Tuning an antibody against an Aerococcus sugar transporter subunit

The target was PTS sugar transporter subunit IIA from Aerococcus, or possibly one domain of it: MNPSFEGLVSYYPIESVKDRFTVYEKFEKVCQKHQIIDKDYRLSNEFLKREEAGDIEIAPGVVMPHWKDSKILESKIIISPLRPSLAKWNEEIDEVVLVIAVIIKENENETTLKQIISFIQALAKEDFINQLLNGEDFEK

The starting antibody Fv, with heavy (HC) and light (LC) chains each numbered sequentially, was: VH: QVQLQESGAEVMKPGASVKISCKATGYTLDMHLLEWVKQRPGHGLEWIGEILAGFSYTYYNEKFKGKATFTADTSSNTAYMQLSSLTSEDSAVYYCARFTFLANYWGQGTTLTVSS VL: DIELTQSPATLSVTPGDSVSLSCRASQSVGSDLHWYQQKSHESPRLLIKYASKSASGIPSRFSGSGSGTDFTLSINSVETEDFGMYFCQQIDSSPFTFGGGTKLEIK

Folding the sequences together gives this model.
């Protein structure tokens, strides 16, 4: 799967993963490939650290790992349905069907910040969560 | 494990200002919206507005513009609401809250009494 | 702003009765409507999320229905612990307004 990374939001279905570590490693690799982060930057480790700081589940079966760092070169939101779902994410979160990775550049410009804020606000709406779960209405 | 702890009750004179705090534990304020809600005795609930601290984003219900000001300190994971130019109509219980798709979390409420 | 009108303002009932509380929105909010219970000196308690979905730990006698502009909270066989205030809230668009509330009194 070759998702478009030309903008803030990218659709990136993930197939047949065994655990969340593999999911985070796939995010790291795709971000390195598209120059969102340097090839030496271990984004997967930062997502794992974020889990220790608190809750990432935002809807039943939907998790939102997120990280903000000065070493992030471009902000990105990655929408990744898991096919099949993971039956167990970690000790506190069971089945996960959708992962939304939010990767934030420090000192981001105002236009991009407004887009990120709008996306976060939309996550409170059931219709939007359902659209993300079904993979509907994403531009190619 | 998510908890919101507000500051204690306040008694204030008309014309004064007050600052109510809301300390979050079990999650971080930087990328999660925090809501402020007013409840007058015998009245319904009024949404005052929201803050997204990591983005310096605030939004105020038009009824509360000029009355309420939101700030936050992400290093202490604490949000603040300042109410200015207090009147008896500001006497109320004030809640901070986090509304998510999964669950809603509410502070215990801060009672503000404005009396001469 | 989306106005939420709750009716009736007060309901006096005998334990065992079944009741319905109404919330009407001034424009469509889809399913983005929550119901809360609030007892004296307590924070609001989420009962029904997204119009019809029970919150965790809520007794089955509470149910919600509706979409768009007309919403109903139903309580089958009211118990003495159910008296208090009931509020609806829309979360479709800012400002996220609440209804004026319905007071449920046990007669």
């Amino acid at each position: 799967m070759n998702p478009s990374f030309e903008g803030l939001v990218s659709y990136y279905p993930i197939e047949s993963v065994k655990d969340r570590f593999t999911v985070y490693e796939k995010f790291e690799k795709v971000c390195q490939k598209h120059q969102i982060i340097d090839k030496d930057y271990r984004l997967s480790n930062e997502f794992l650290k974020r889990e220790e700081a608190g809750d990432i589940e935002i809807a039943p079966g939907v998790v939102m790992p997120h990280w903000k760092d000065s070493k992030i070169l471009e902000s990105k939101i990655i929408i990744s349905p898991l096919r099949p779902s993971l039956a167990k994410w970690n000790e506190e979160i069971d089945e996960v069907v959708l992962v939304i990775a939010v990767i934030i550049k420090e000192n981001e410009n105002e236009t991009t910040l407004k887009q990120i804020i709008s996306f976060i606000q939309a996550l409170a709406k059931e219709d939007f969560i359902n659209q993300l779960l079904n993979g509907e209405d994403f531009e190619k | 494990q998510v908890q919101l702890q507000e500051s204690g009750a306040e008694v204030m004179k008309p014309g004064a200002s007050v600052k109510i705090s809301c300390k979050a534990t079990g999650y971080t304020l930087d990328m999660h919206l925090l809501e402020w809600v007013k409840q007058r005795p015998g009245h319904g609930l009024e949404w005052i507005g929201e803050i997204l601290a990591g983005f310096s984003y605030t939004y105020y219900n038009e009824k509360f513009k000029g009355k309420a000001t939101f700030t936050a300190d992400t290093s202490s994971n604490t949000a603040y609401m300042q109410l200015s130019s207090l009147t008896s109509e500001d006497s109320a219980v004030y809640y901070c809250a986090r509304f998510t798709f999964l669950a809603n979390y509410w502070g215990q409420g801060t009672t503000l009494t404005v009396s001469s | 702003d989306i106005e939420l009108t709750q009716s009736p303002a007060t309901l006096s009932v005998t334990p065992g009765d079944s009741v319905s509380l109404s919330c009407r929105a001034s424009q469509s909010v889809g399913s983005d409507l929550h119901w809360y219970q609030q007892k004296s000196h307590e924070s609001p308690r989420l009962l029904i999320k997204y119009a019809s979905k029970s919150a965790s730990g809520i007794p089955s006698r509470f149910s919600g229905s509706g979409s768009g502009t007309d919403f109903t909270l139903s309580i089958n066989s009211v118990e003495t612990e159910d008296f208090g205030m009931y509020f609806c809230q829309q979360i479709d668009s800012s400002p996220f307004t609440f209804g004026g509330g319905t007071k449920l009194e046990i007669k």

All structures and binding effects described here were predicted by computation, and none was measured.

In round 1, LC S31D undermined the predicted interaction. This CDR-L1 serine had only grazed target E126, and the variant could not be placed reliably. A carboxylate near target E126 and D127 may have been repelled.

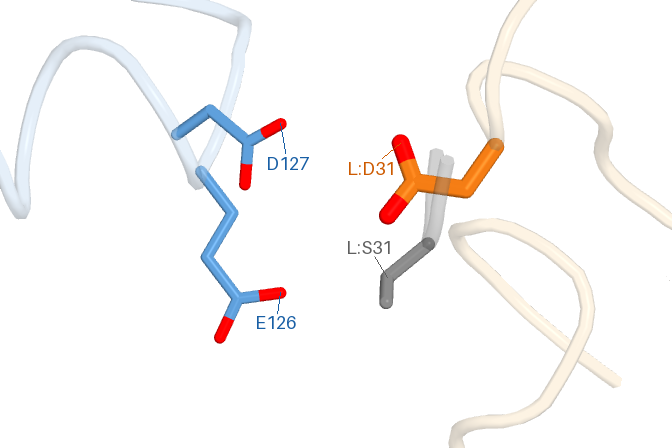
LC S31D near target E126 and D127, with the old side chain gray, the new one orange and target residues blue. Throughout, dashed lines are the polar contacts of just the one model drawn; the description keeps to bonds found in a majority of the models.

The prediction for round 2, LC D92E in CDR-L3, was essentially no change. Glutamate kept the backbone hydrogen bond to target K125 and added a salt bridge with it. Exposed charge pairs often gain little over contact with water, which may explain why.

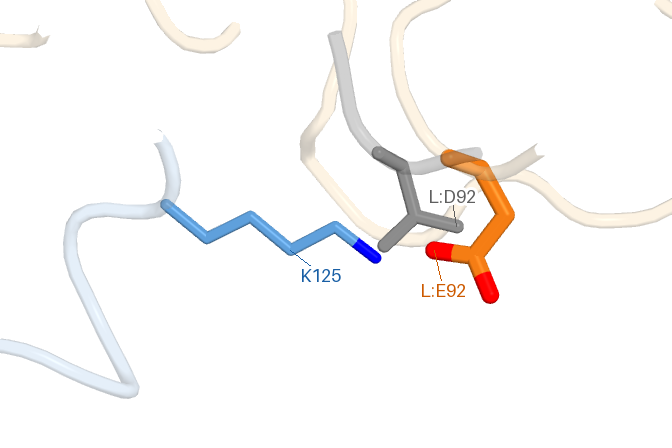
LC D92E beside target K125.

With HC T28I in place in round 3, the binder was predicted to outbind the starting design, and it became the running best. In CDR-H1, threonine had skimmed target R50 and A53, whereas isoleucine packed against A53, probably burying more nonpolar surface. LC S31 also gained a hydrogen bond to target E126.

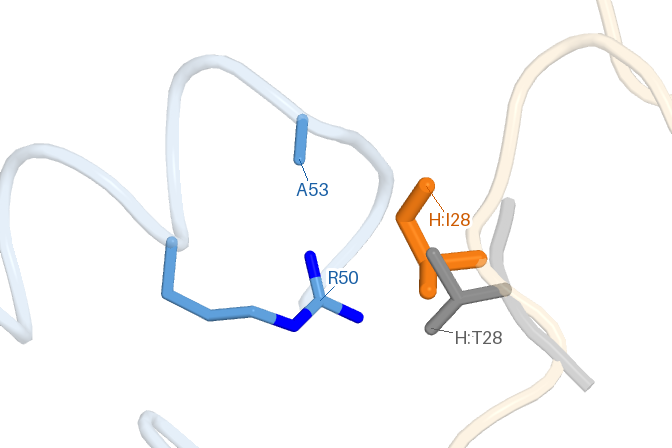
HC T28I with target R50 and A53.

For round 4, which combined HC G26N, G54D and L102M, predicted binding strength held steady. Position 26 lost its faint contact, while position 54 in CDR-H2 kept its backbone hydrogen bond to target K68. In CDR-H3, methionine gave up target E57 but formed a backbone hydrogen bond with I58. HC D30 and H32 gained hydrogen bonds too, without net benefit.

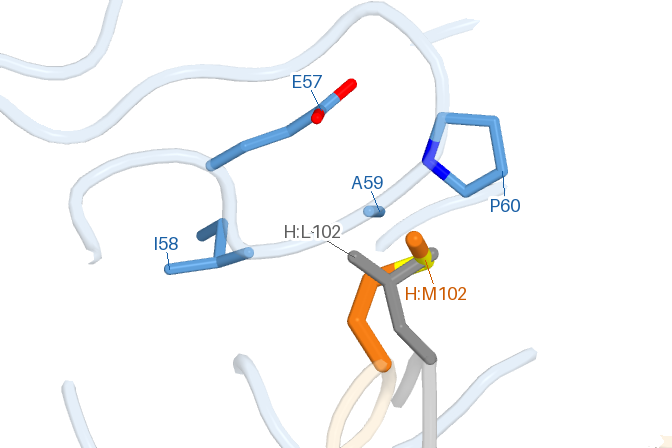
HC L102M against target E57 to P60.

Round 5 tested HC L102M alone, and the modelled interface bound no differently. Methionine again lost target E57 while covering I58, A59 and P60. Either flexible hydrophobic side chain seemed adequate for this loop, and leucine stayed.

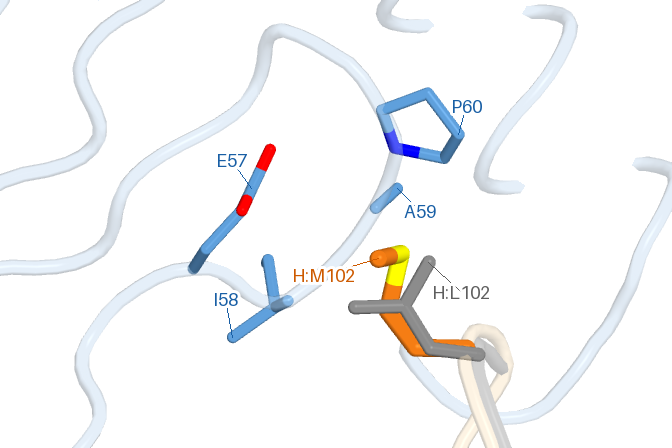
HC L102M with target E57, I58, A59 and P60.

The prediction for round 6 placed HC D30Y below the running best. Aspartate had made no persistent contact and tyrosine packed against target K68, so the contacts did not explain the loss. Possibly the negative charge had suited a neighborhood containing target R50, H66 and K68.

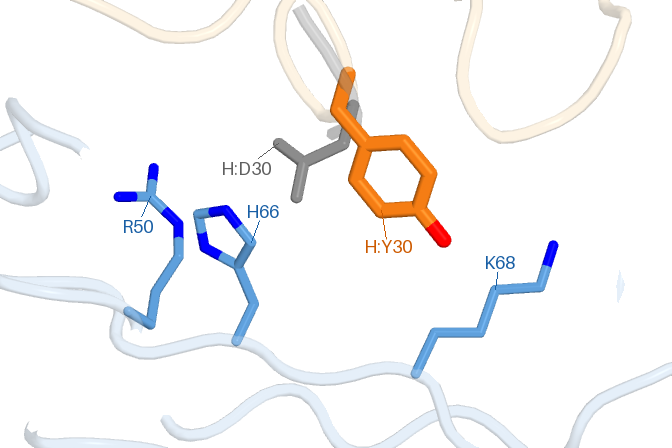
HC D30Y near target R50, H66 and K68.

Once HC D30H and LC Y50I were made in round 7, the predicted interaction was severely weakened, and no dependable pose emerged. The CDR-L2 tyrosine had hydrogen-bonded to the backbone of target A124 and lain against E126. Isoleucine has no hydroxyl for that bond, but the HC aspartate was also gone, so the blame could not be assigned.

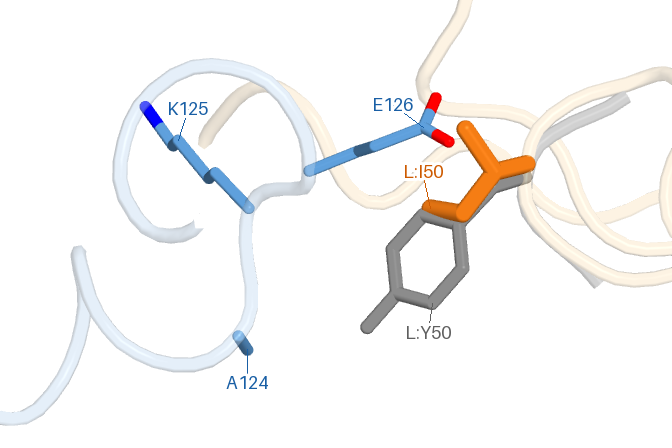
LC Y50I, laid onto the earlier design's pose, with target A124, K125 and E126.

Round 8 introduced HC F101L, a predicted gain that was carried forward. The CDR-H3 phenylalanine had touched target A59, P60, E126 and I129, while leucine settled against A59, A124 and E126. The smaller side chain perhaps let the whole antibody seat better. HC G26 gained a backbone hydrogen bond with target D55, HC I28 reached target R50, and LC D32 formed a salt bridge with target K125, although LC S31 lost its hydrogen bond.

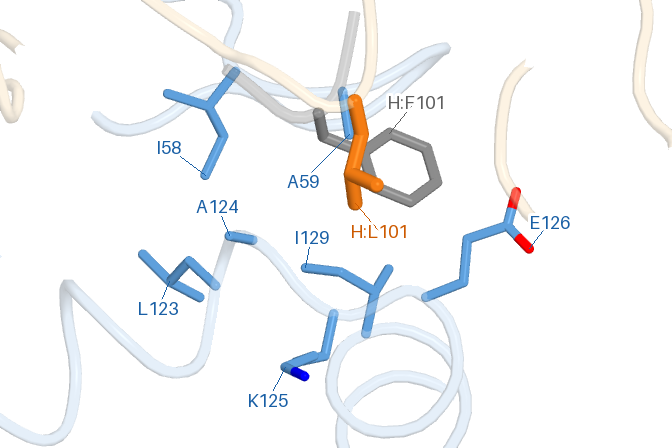
HC F101L among target A59, A124, E126 and I129.

With HC L33F, HC Y57L and LC I91V in round 9, the binder was predicted to fall far short of the running best. Phenylalanine added target I120 to its Q121 contact, but leucine lost the CDR-H2 tyrosine's hydrogen bond to Q121. Valine lost a backbone hydrogen bond to target K125, and LC D32 sat near the like-charged target D127. Several other contacts vanished, suggesting a shifted fit that no single mutation could be blamed for.

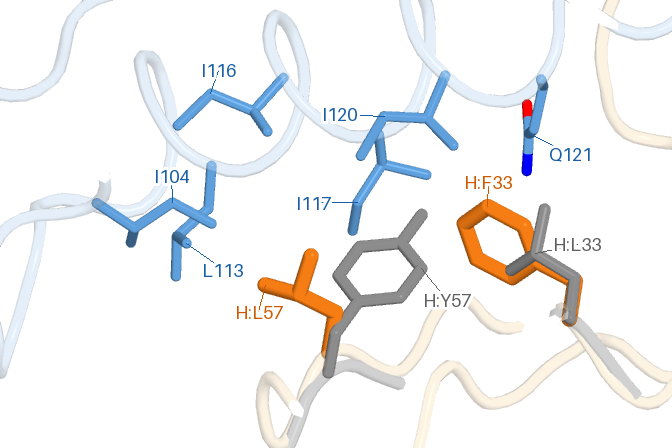
HC Y57L and L33F near target I117, I120 and Q121, with the old binder laid onto the new pose.

For round 10's HC G26N, HC I28Y and LC D92E, predicted binding strength shrank. Tyrosine covered target R50 and A53 as isoleucine had, and glutamate kept the bond to K125. Asparagine lost glycine's backbone hydrogen bond with target D55. That bond had been absent when round 4 tolerated G26N, so its loss was a plausible cause, though the bulkier tyrosine was another.

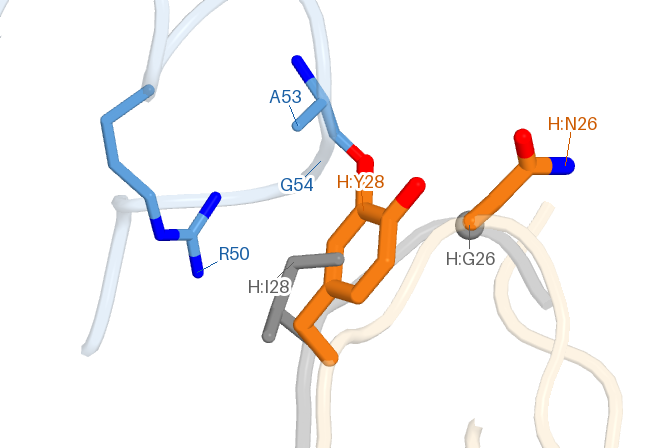
HC I28Y and G26N with target R50, A53 and G54.

In round 11, the LC D92T variant was predicted to bind about as well as the running best, and was not kept. The backbone hydrogen bond to target K125 survived, and LC Y50 gained one to the backbone of target E126. Since aspartate, glutamate and threonine all served, the main chain probably mattered more here than charge.

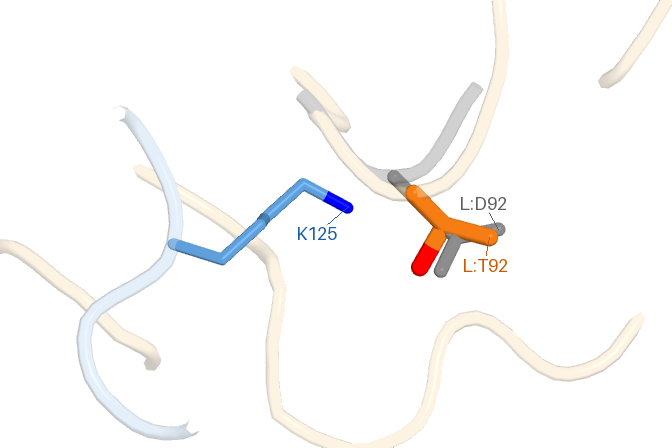
LC D92T beside target K125.

Round 12's HC Y57L, now on its own, came out below the running best in the prediction. Leucine packed on target L113 and I117 but could not hydrogen-bond to Q121. Despite a few new contacts elsewhere, HC G26, I28 and F55 lost their holds on target D55, R50 and I116, respectively, as in round 9. Tyrosine apparently suited this helix by offering both a ring and a hydroxyl.

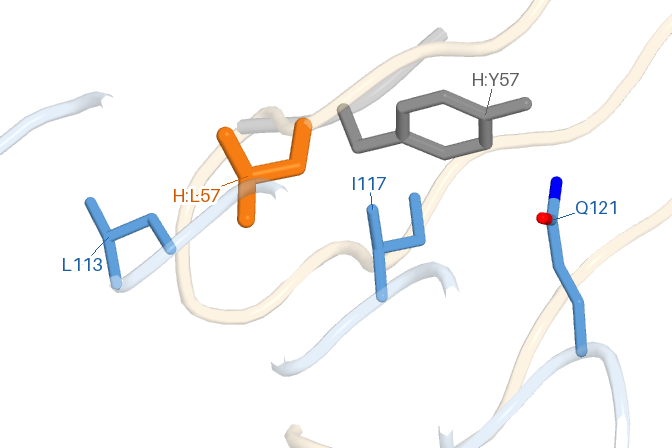
HC Y57L against target L113, I117 and Q121.

Once round 13 made HC I28T, S56D and L101F, the predicted interaction was badly undermined. Threonine lost target R50, phenylalanine traded A124 for P60 and I129, and the salt bridge from LC D32 to target K125 disappeared. Position 56 had no lasting contact either way. Reversing two earlier gains probably accounted for much of the drop.

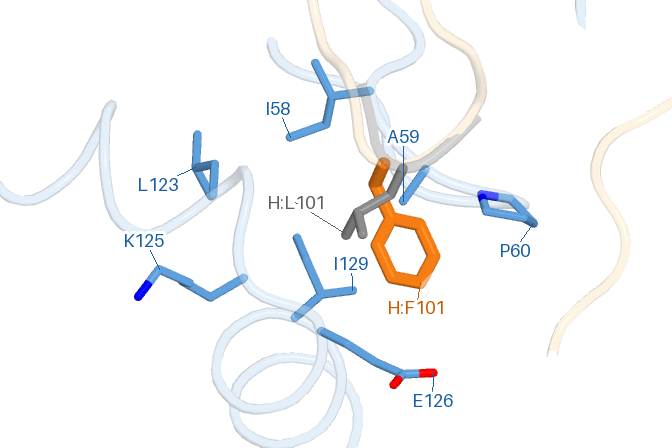
HC L101F among target A59, P60, E126 and I129.

The predicted result of round 14, HC H32F with G54L, was a gain, and both mutations were kept. Histidine had merely brushed target D55, I58, M64 and H66, while phenylalanine packed on the last three, plausibly a better match for that largely nonpolar patch. Leucine replaced a backbone hydrogen bond to target K68 with packing against it, for which lysine's long hydrocarbon stem is well suited. Neither mutation was tested alone.

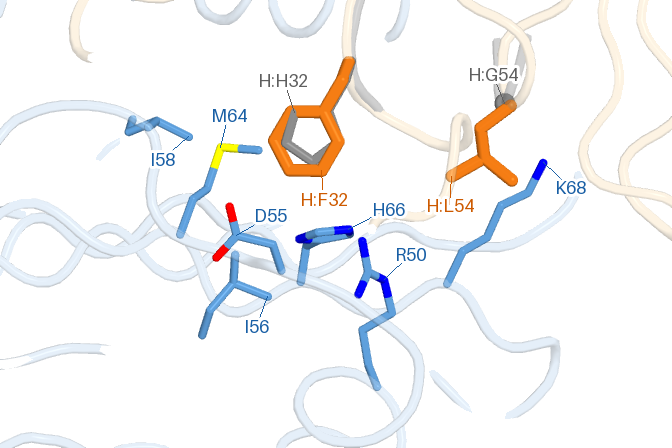
HC H32F and G54L with target I58, M64, H66 and K68.

With HC M31L, HC F32Y and LC D32Y in round 15, the binder was expected to outbind the running best, and replaced it. Leucine added target M64 and I120 to methionine's contacts with H66, V102 and I104. The HC tyrosine preserved the ring's packing and hydrogen-bonded to the backbone of target D55. The LC tyrosine exchanged the salt bridge with target K125 for packing on it and a hydrogen bond to D127. Together these apparently outweighed contacts lost by HC L52, HC F55 and LC I91.

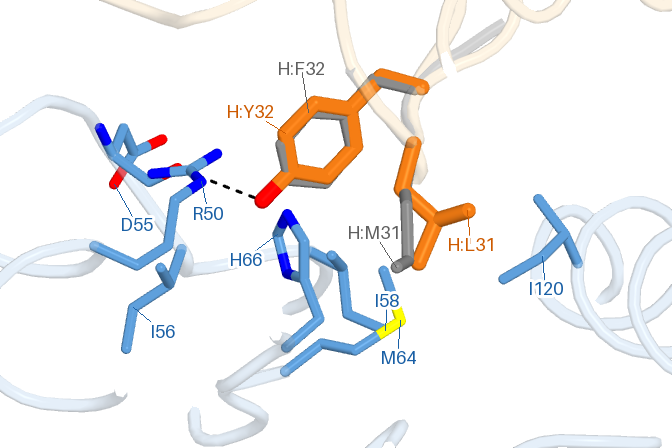
HC M31L and F32Y with target D55, I58, M64, H66 and I120.

For HC L101R in round 16, the computed binding strength fell. Arginine retained leucine's contacts, by now target A59, A124, E126 and I129, and added a salt bridge to E126. Fitting a large, charged group among mostly nonpolar neighbors probably cost more than the bridge repaid.

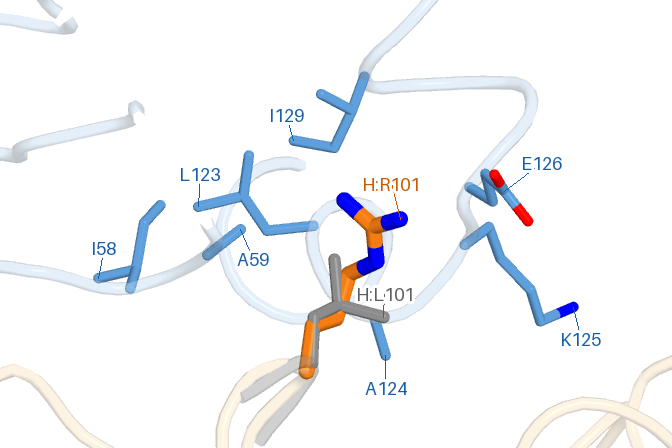
HC L101R among target A59, A124, E126 and I129.

In round 17, HC Y27W, D30G and R98T gave an interface predicted to bind far worse. HC D30 had by then acquired a salt bridge with target R50, plus a hydrogen bond and packing with H66, and glycine lost them all. Positions 27 and 98 had touched the target only lightly, though they may have supported the loops. Despite some new contacts, HC E50 lost its bond to target Q121, and HC L101 left target A59 and A124. The aspartate was a likely contributor, but was not isolated.

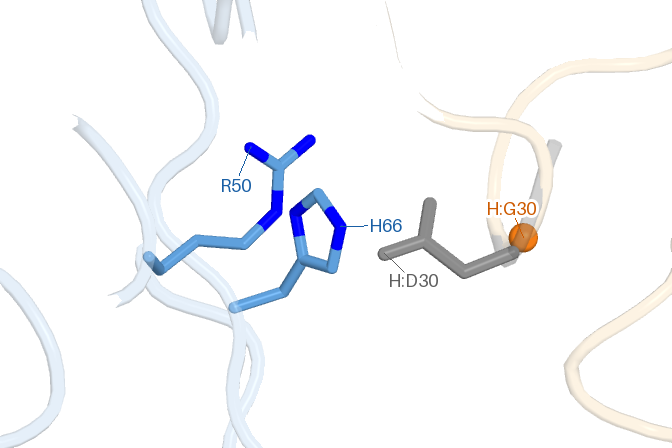
HC D30G with target R50 and H66.

The best design overall came from round 15, and was predicted to bind far better than the start, with a confidently modelled interface. It carried HC T28I, M31L, H32Y, G54L and F101L, along with LC D32Y: VH: QVQLQESGAEVMKPGASVKISCKATGYILDLYLLEWVKQRPGHGLEWIGEILALFSYTYYNEKFKGKATFTADTSSNTAYMQLSSLTSEDSAVYYCARFTLLANYWGQGTTLTVSS VL: DIELTQSPATLSVTPGDSVSLSCRASQSVGSYLHWYQQKSHESPRLLIKYASKSASGIPSRFSGSGSGTDFTLSINSVETEDFGMYFCQQIDSSPFTFGGGTKLEIK

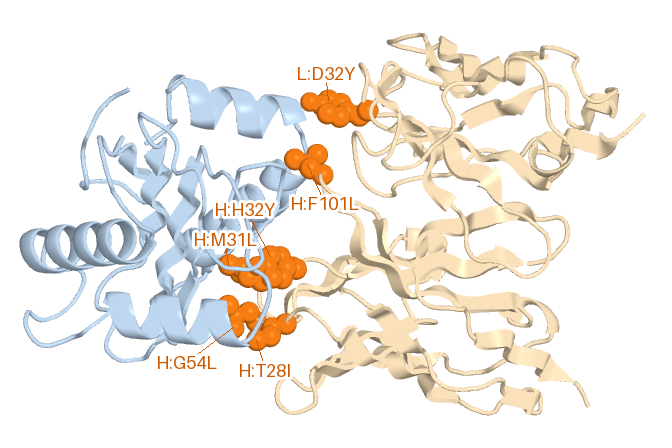
The final complex, with the target pale blue, the binder pale orange and side chains that differ from the start as orange spheres.

Against this target, the predictions favor a hydrophobic center. HC L31, Y32, L52 and F55 covered the surface formed by target I58, M64, H66, V102, I104 and the L113 to I120 helix. They also favor isoleucine at HC 28 against target A53, leucine rather than phenylalanine or arginine at HC 101, and leucine or methionine at HC 102. HC L54, against target K68, and both position 32 tyrosines were supported only in combination with other mutations.

Around that center, the predictions favor specific polar partners: HC D30 for target R50 and H66, HC Y57 and E50 for target Q121, and LC Y32, Y50 and K53 for target A124 to D127. LC 92 can vary while its backbone reaches target K125. They disfavor an acid at LC 31, losing the aspartate at HC 30 or the tyrosine at HC 57, and counting on an added salt bridge alone to improve binding.